Q: The target is a MarR family transcriptional regulator from Sphingomonadaceae.

Target sequence: MAAERRARVCRLLIAEREIAGRLIDKIFVSNPLWDILLDIYLAEFEGRLVYQTCLAPGAPPANPHRQSRRLARLGVVERMLDPMDNRRINVRLTPEMRSSFDELMDSLGSLWANE

Starting minibinder: SAKEQAKILTKMIASLVITPAFQVSIFGESKEEREKAKELVELHKELLKEGKSTREALNEVIKEAEKHAELYPELLRYLYILRRQLEKVEAAAQ

Predicted starting complex, target first:
């Protein structure tokens, strides 16, 4: 119940950012790392693995190894070897960051339910 | 209808108030910047629990953010854009 609600809120937030970028101002889609973090959060609920190569969103000079290490140093993600392919590295939110995202989703869910 | 669109846009604006501050609390360059942004996130949550309108909550968050404007000028720019958009949305609903 809570996990399903949080995943739904996360999907709405992803969609909302794209709409805000078109309807309000491009500034609201100017941080591609935020979009990637939302997908990492969502992937856990969907049983998807996220590879660190996803941390290079389409525009040069994105470097997934650099981004992955930076986010790990900030305590945002953890890096793990892929159990199916040792040449790949998976990423997920640290327990602390996941808790912070859970609180955000709960707050946003409450906002949308009350309006 | 115009009133239904205004309600949807107001809800979207309300959720956009908290997320830029939340991003700064993660990605802010200095510890002080990150800590102050986290305080803004908590303020917004408290205002919503108190039943404040989107306009009231946004204005209070902006007022608090302005006390430390030098720490996060980009965040204030996001908030000012949201305030202008909310004014447009409310005007269009009249």

A: All structures and mutation effects here are computed predictions, not measurements.

Q: The first step mutates the binder with K11N, A14L and Q23A. Keep or toss, binding-wise?

A: Toss; predicted binding worsens sharply. N11 stays against target W112 and hydrogen-bonds to the backbone of target L111, but loses lysine's contact with target E115. The larger L14 still meets target L111, and the smaller A23 still meets target W34. These modest changes don't explain so large a drop.

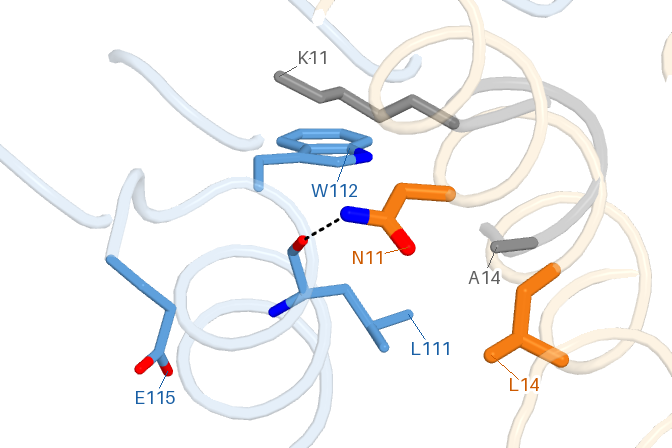
K11N and A14L near target L111, W112 and E115, with old side chains gray, new ones orange and target residues blue. Throughout, dashed lines are the polar contacts of just the one model drawn; the text counts only contacts that most of the models share.

Q: What's the binding outcome of T10Y, I18Y and Q85L?

A: A large predicted reduction. Binder I18 lies against target L104 and L108; tyrosine keeps both and reaches S107, but its polar-tipped ring may fit this greasy patch poorly. Y10 has no steady contact, L85 stays on target I24, and binder I81 loses target D25 and F28.

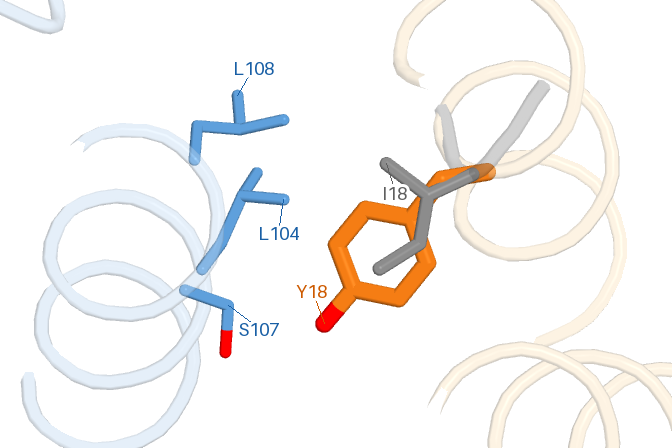
I18Y beside target L104, S107 and L108.

Q: Is the K11R, S15N, I81M variant worth synthesizing for tighter binding?

A: No, it is predicted to bind far worse. R11 trades target E115 for a salt bridge with E16, and N15 retains serine's hydrogen bond to that glutamate. However, M81 loses target D25 and F28, and binder K45 loses its salt bridge to target E103. A new charge pair evidently guarantees nothing.

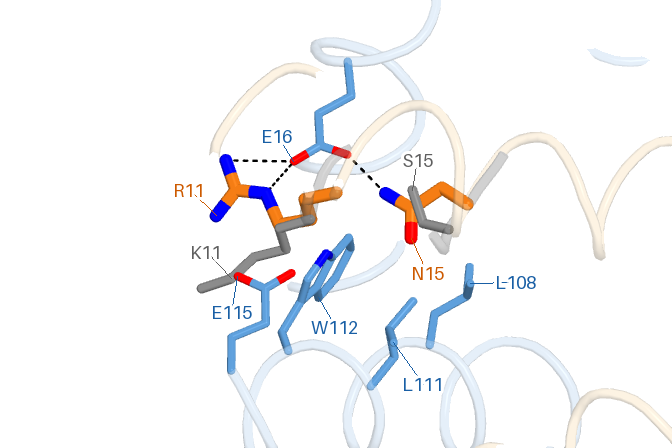
S15N and K11R near target E16, W112 and E115.

Q: Predict the consequence of S15D, I18Y and K45R for target engagement.

A: Probably much weaker engagement, with no reliable bound arrangement. Binder S15 hydrogen-bonds to target E16, which an aspartate could repel. Y18 again puts bulk by the target's leucines, while R45 preserves the charge facing target E103.

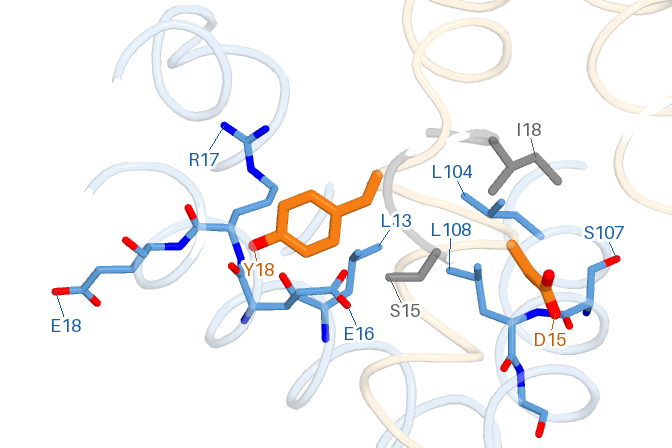
I18Y and S15D overlaid on the earlier pose, near target E16, L104 and L108.

Q: F22L, F27L and R77H: keep or toss?

A: Toss; predicted binding falls steeply, and the binder's placement becomes uncertain. In the parent sequence, F22 nestles among target W34, S100, F101 and L104, while F27 covers target L33 and L37. Leucines may underfill these spaces. H77 also replaces an arginine resting on target I27.

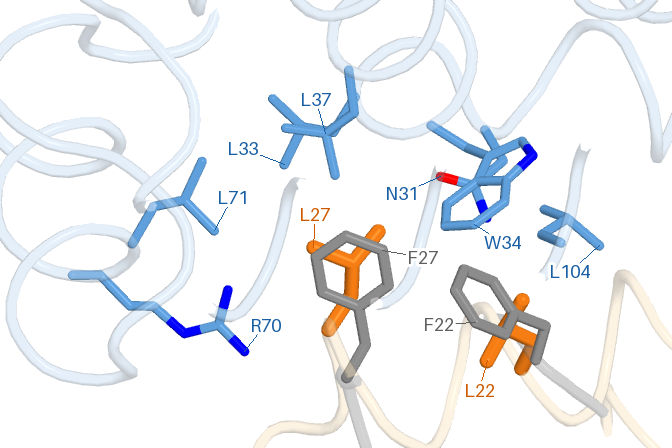
F27L and F22L near target L33, W34, L37 and L104.

Q: How does binding respond to Q23R, R77T and L82K?

A: With a large predicted loss and no dependable pose. The original residues touch target W34, I27 and F28, respectively. Putting lysine's charge where leucine meets an aromatic ring is a plausible cost, though not separable from the other mutations.

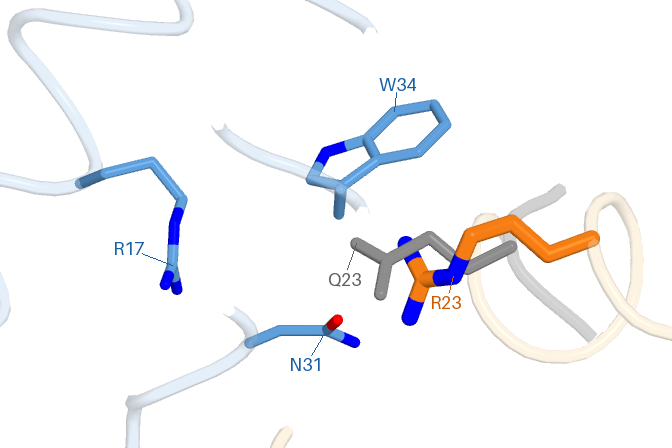
Q23R near target R17, N31 and W34.

Q: Would S15A, F22K and L48K be worth making?

A: No, expected binding is far weaker, and no convincing complex emerges. A15 cannot make serine's hydrogen bond to target E16. The lysines bring charge to hydrophobic sites, position 22 by target W34 and F101 and position 48 by target L111, where shedding water would be costly.

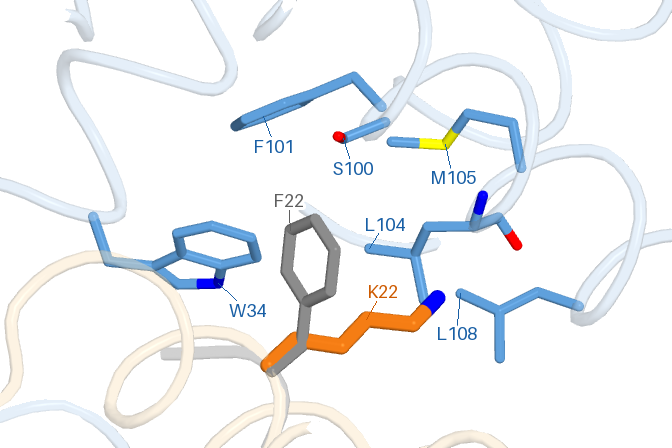
F22K overlaid on the earlier pose, near target W34, F101 and L104.

Q: What should Q23A, I26V and T54D do to engagement?

A: Probably weaken it greatly; the docking is unresolved. The first two shorten side chains that touch target W34 and M97, respectively. T54 only grazes target E115, but aspartate would bring a like charge near it.

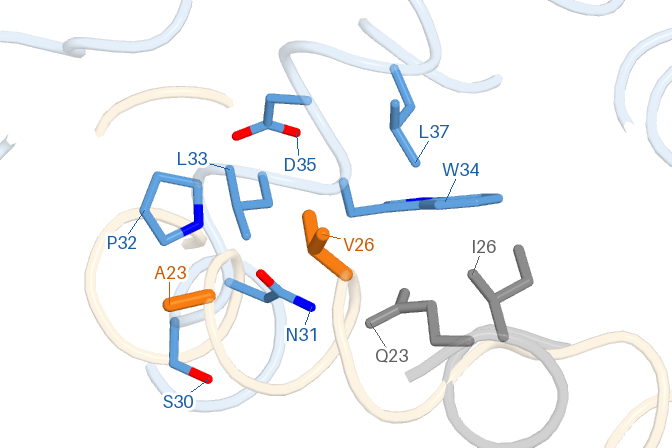
I26V and Q23A overlaid on the earlier pose, near target L33, W34 and L37.

Q: Keep or toss K45R, T54V and R77N?

A: Toss; modelled binding worsens. In the binder's second helix, R45 replaces lysine's salt bridge to target E103 with a hydrogen bond to S107. V54 loses a marginal contact with target E115, and the shorter N77 leaves target I27. Which loss matters is unclear.

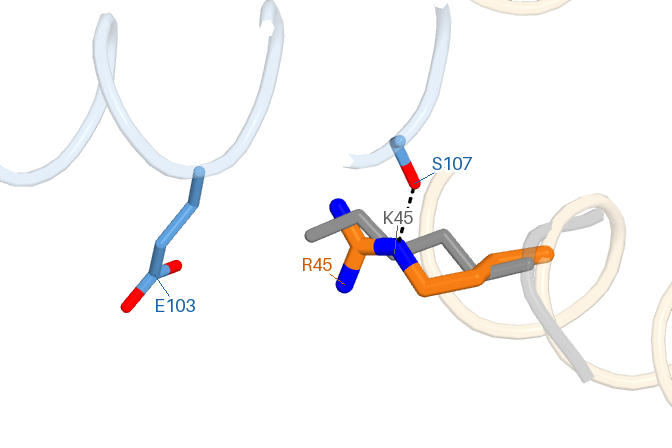
K45R beside target E103 and S107.

Q: What's the outcome of L9V, K11R and M12F?

A: A reduction in predicted binding, although R11 forms a salt bridge with target E115. V9 loses a faint contact with target L23, and F12 keeps target I19 but loses E16. Flexible methionine may follow this surface better than a rigid ring.

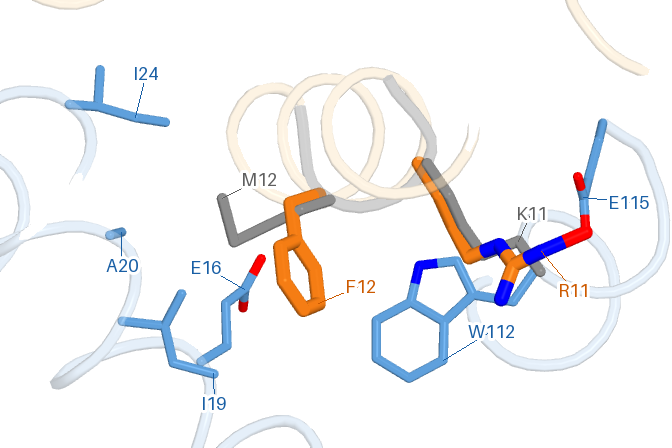
M12F and K11R near target E16, I19, W112 and E115.

Q: Is the T10K, E35K, Y78T variant worth synthesizing?

A: Yes, it is predicted to bind better and becomes the parent sequence. In the fourth helix, T78 still touches target I27 and F28, so tyrosine's ring seems dispensable. Neither lysine makes steady target contact, and binder I81 loses target F28. The contacts don't account for the gain.

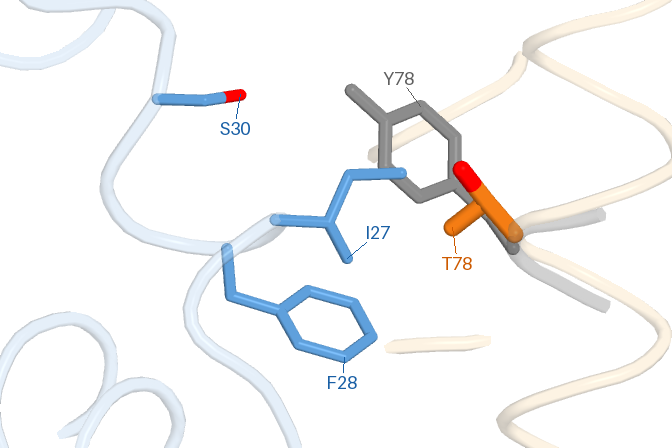
Y78T beside target I27, F28 and S30.

Q: Predict the consequence of adding A14S, L16F and K45Q.

A: Probably weaker engagement. Polar S14 only brushes target L111, which alanine sits against, and Q45 loses the salt bridge to target E103. F16 keeps target F28 and adds L13 and E16, while binder T78 loses target F28, perhaps because the larger ring disturbs the local fit.

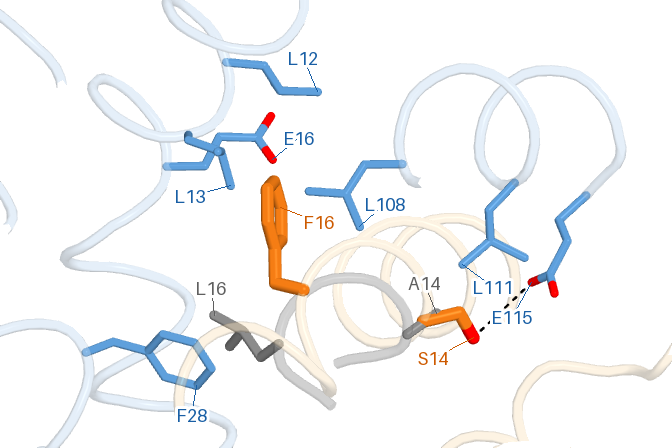
L16F and A14S near target L13, E16, F28 and L111.

Q: Q5M, I26G and F27L: keep or toss?

A: Toss; predicted binding drops heavily, leaving no trustworthy pose. Q5 is peripheral, but I26 in the parent sequence contacts target L37, M97 and F101, and F27 contacts target L33, L37 and L71. Shrinking both probably hollows out this hydrophobic cluster, and glycine may loosen the helix.

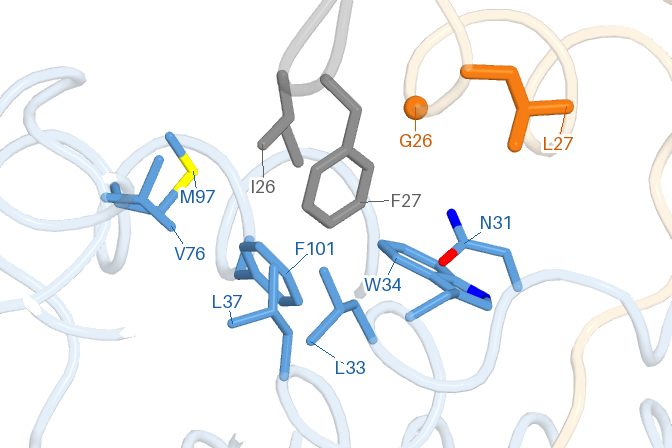
F27L and I26G overlaid on the earlier pose, near target L33, L37, M97 and F101.

Q: What happens to binding with I13P, L16A and L48I?

A: A large predicted reduction, with the binder shifting position. Proline may distort its first helix, and A16 scarcely reaches target F28, which leucine covers. I48 retains target L111, but binder M12, S15 and T78 lose target I19, W112 and F28, respectively.

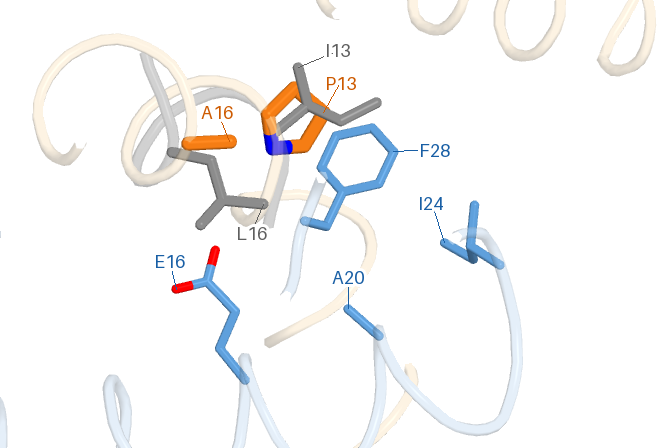
L16A and I13P near target A20, I24 and F28.

Q: Are M12Q, L82D and Q85M worth making together?

A: No, predicted binding is much poorer, with no settled placement. Q12 brings a polar group to methionine's site by target E16, I19 and A20. D82 puts charge against target F28, a likely penalty. M85 seems chemically reasonable beside target I24, but its own effect is hidden.

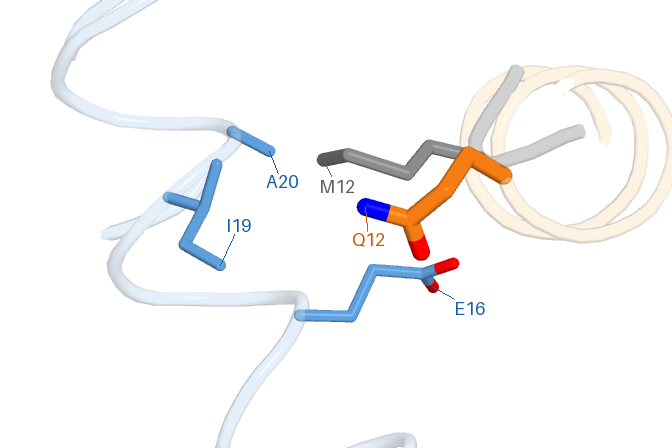
M12Q overlaid on the earlier pose, near target E16, I19 and A20.

Q: How would Q5K, T19S and F27W affect engagement?

A: They probably weaken it. W27 keeps target L33 and L37, gains W34 and a backbone hydrogen bond with target R70, but loses L71. S19, lacking threonine's methyl, leaves target W34, and K5 has no steady contact. The new bond apparently fails to offset the other changes.

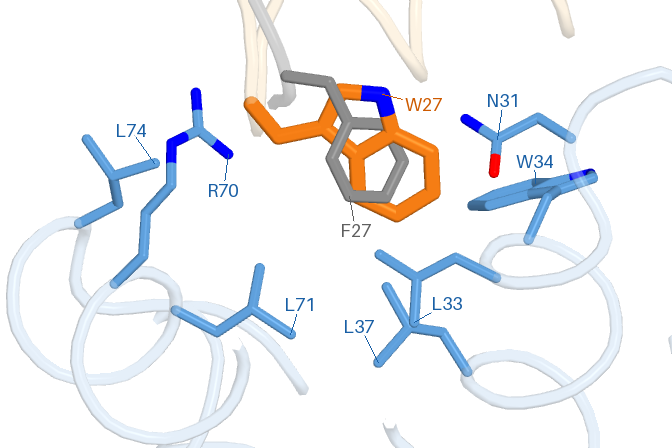
F27W near target L33, W34, L37, R70 and L71.

Q: Keep or toss P20T, K45N and Q85W?

A: Keep; predicted binding improves, making this the parent sequence. W85 offers target I24 a broad hydrophobic face in place of glutamine. T20, like proline, only skims target F28, but may relax the first helix. There, K11 gains a hydrogen bond to target W112's backbone and L16 and I18 gain target A20 and L108, though M12 and S15 lose some packing. N45 gives up the salt bridge to target E103, so that pairing appears optional. No single mutation can be credited.

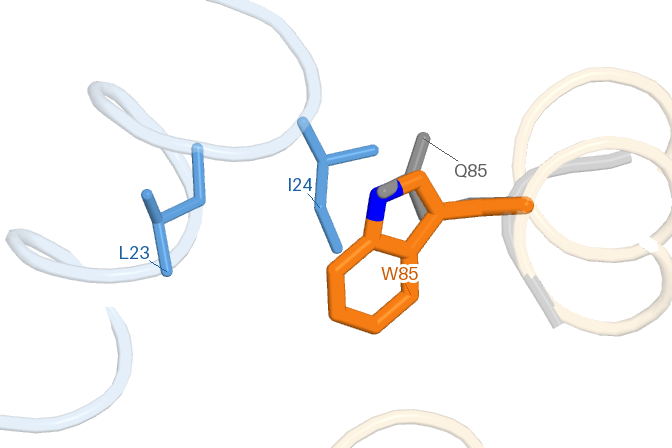
Q85W beside target L23 and I24.

Q: What's the binding outcome of E4A, L9E and W85Y?

A: No meaningful predicted shift, so the parent sequence stands. Binder positions 4 and 9 lack steady target contact before and after, and tyrosine keeps tryptophan's contact with target I24. A new hydrogen bond from binder Q23 to target N31 brings no evident benefit.

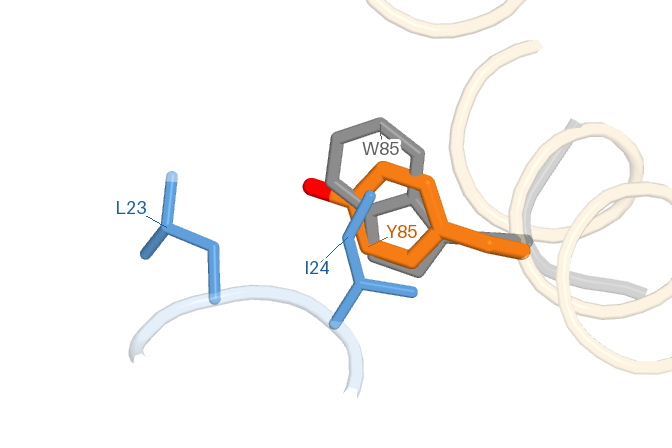
W85Y near target L23 and I24.

Q: Is the V41L, P73A, W85Y variant worth synthesizing?

A: Probably not; predicted binding looks unchanged. Binder positions 41 and 73 stay clear of the target, and Y85 again rests on target I24, suggesting either ring serves. Binder M12 gains target I24, while I26 loses target L37, V76 and F101, without apparent net cost.

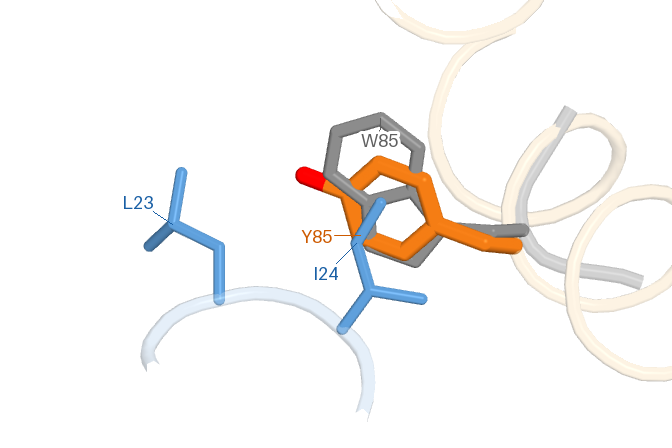
W85Y alongside target L23 and I24.

Q: Which design is best overall?

A: The one carrying T10K, E35K and Y78T, then P20T, K45N and Q85W. It is predicted to bind far better than the start, with a confidently modelled interface.

Its sequence: SAKEQAKILKKMIASLVITTAFQVSIFGESKEERKKAKELVELHNELLKEGKSTREALNEVIKEAEKHAELYPELLRTLYILRRWLEKVEAAAQ

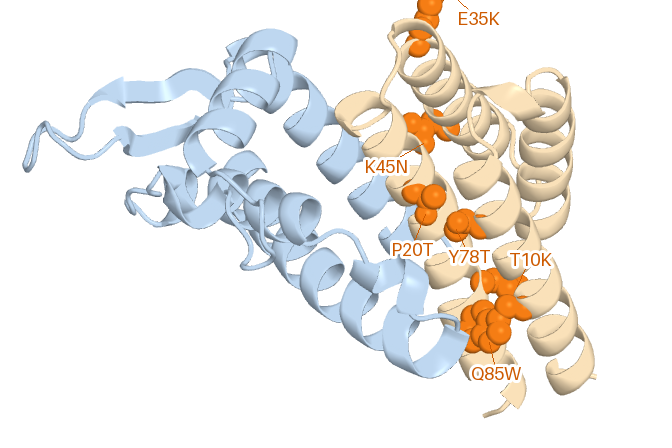
The final complex, with the target pale blue, the binder pale orange and side chains differing from the start as orange spheres.

Q: What does this target want from a binder?

A: The predictions favor a largely hydrophobic face on the binder's first helix. F22 sits among target W34, F101 and L104, I26 reaches target L37, V76, M97 and F101, and F27 covers target L33, W34 and L37. Aliphatic A14, L16 and I18 meet target L111, F28 and L108, respectively. Polar support comes from S15 bonding to target E16 and K11 to the backbone of target W112, with flexible M12 touching both. On the fourth helix, they favor T78 and L82 against target F28, and tryptophan or tyrosine at 85 against target I24.

Because mutations come in groups, the warnings are inferences: avoid charge at binder positions 22, 48 and 82, an acid at 15, tyrosine at 18, proline at 13, and smaller side chains at 16, 22, 26 and 27. Preserving the hydrophobic fit looks more useful than adding salt bridges.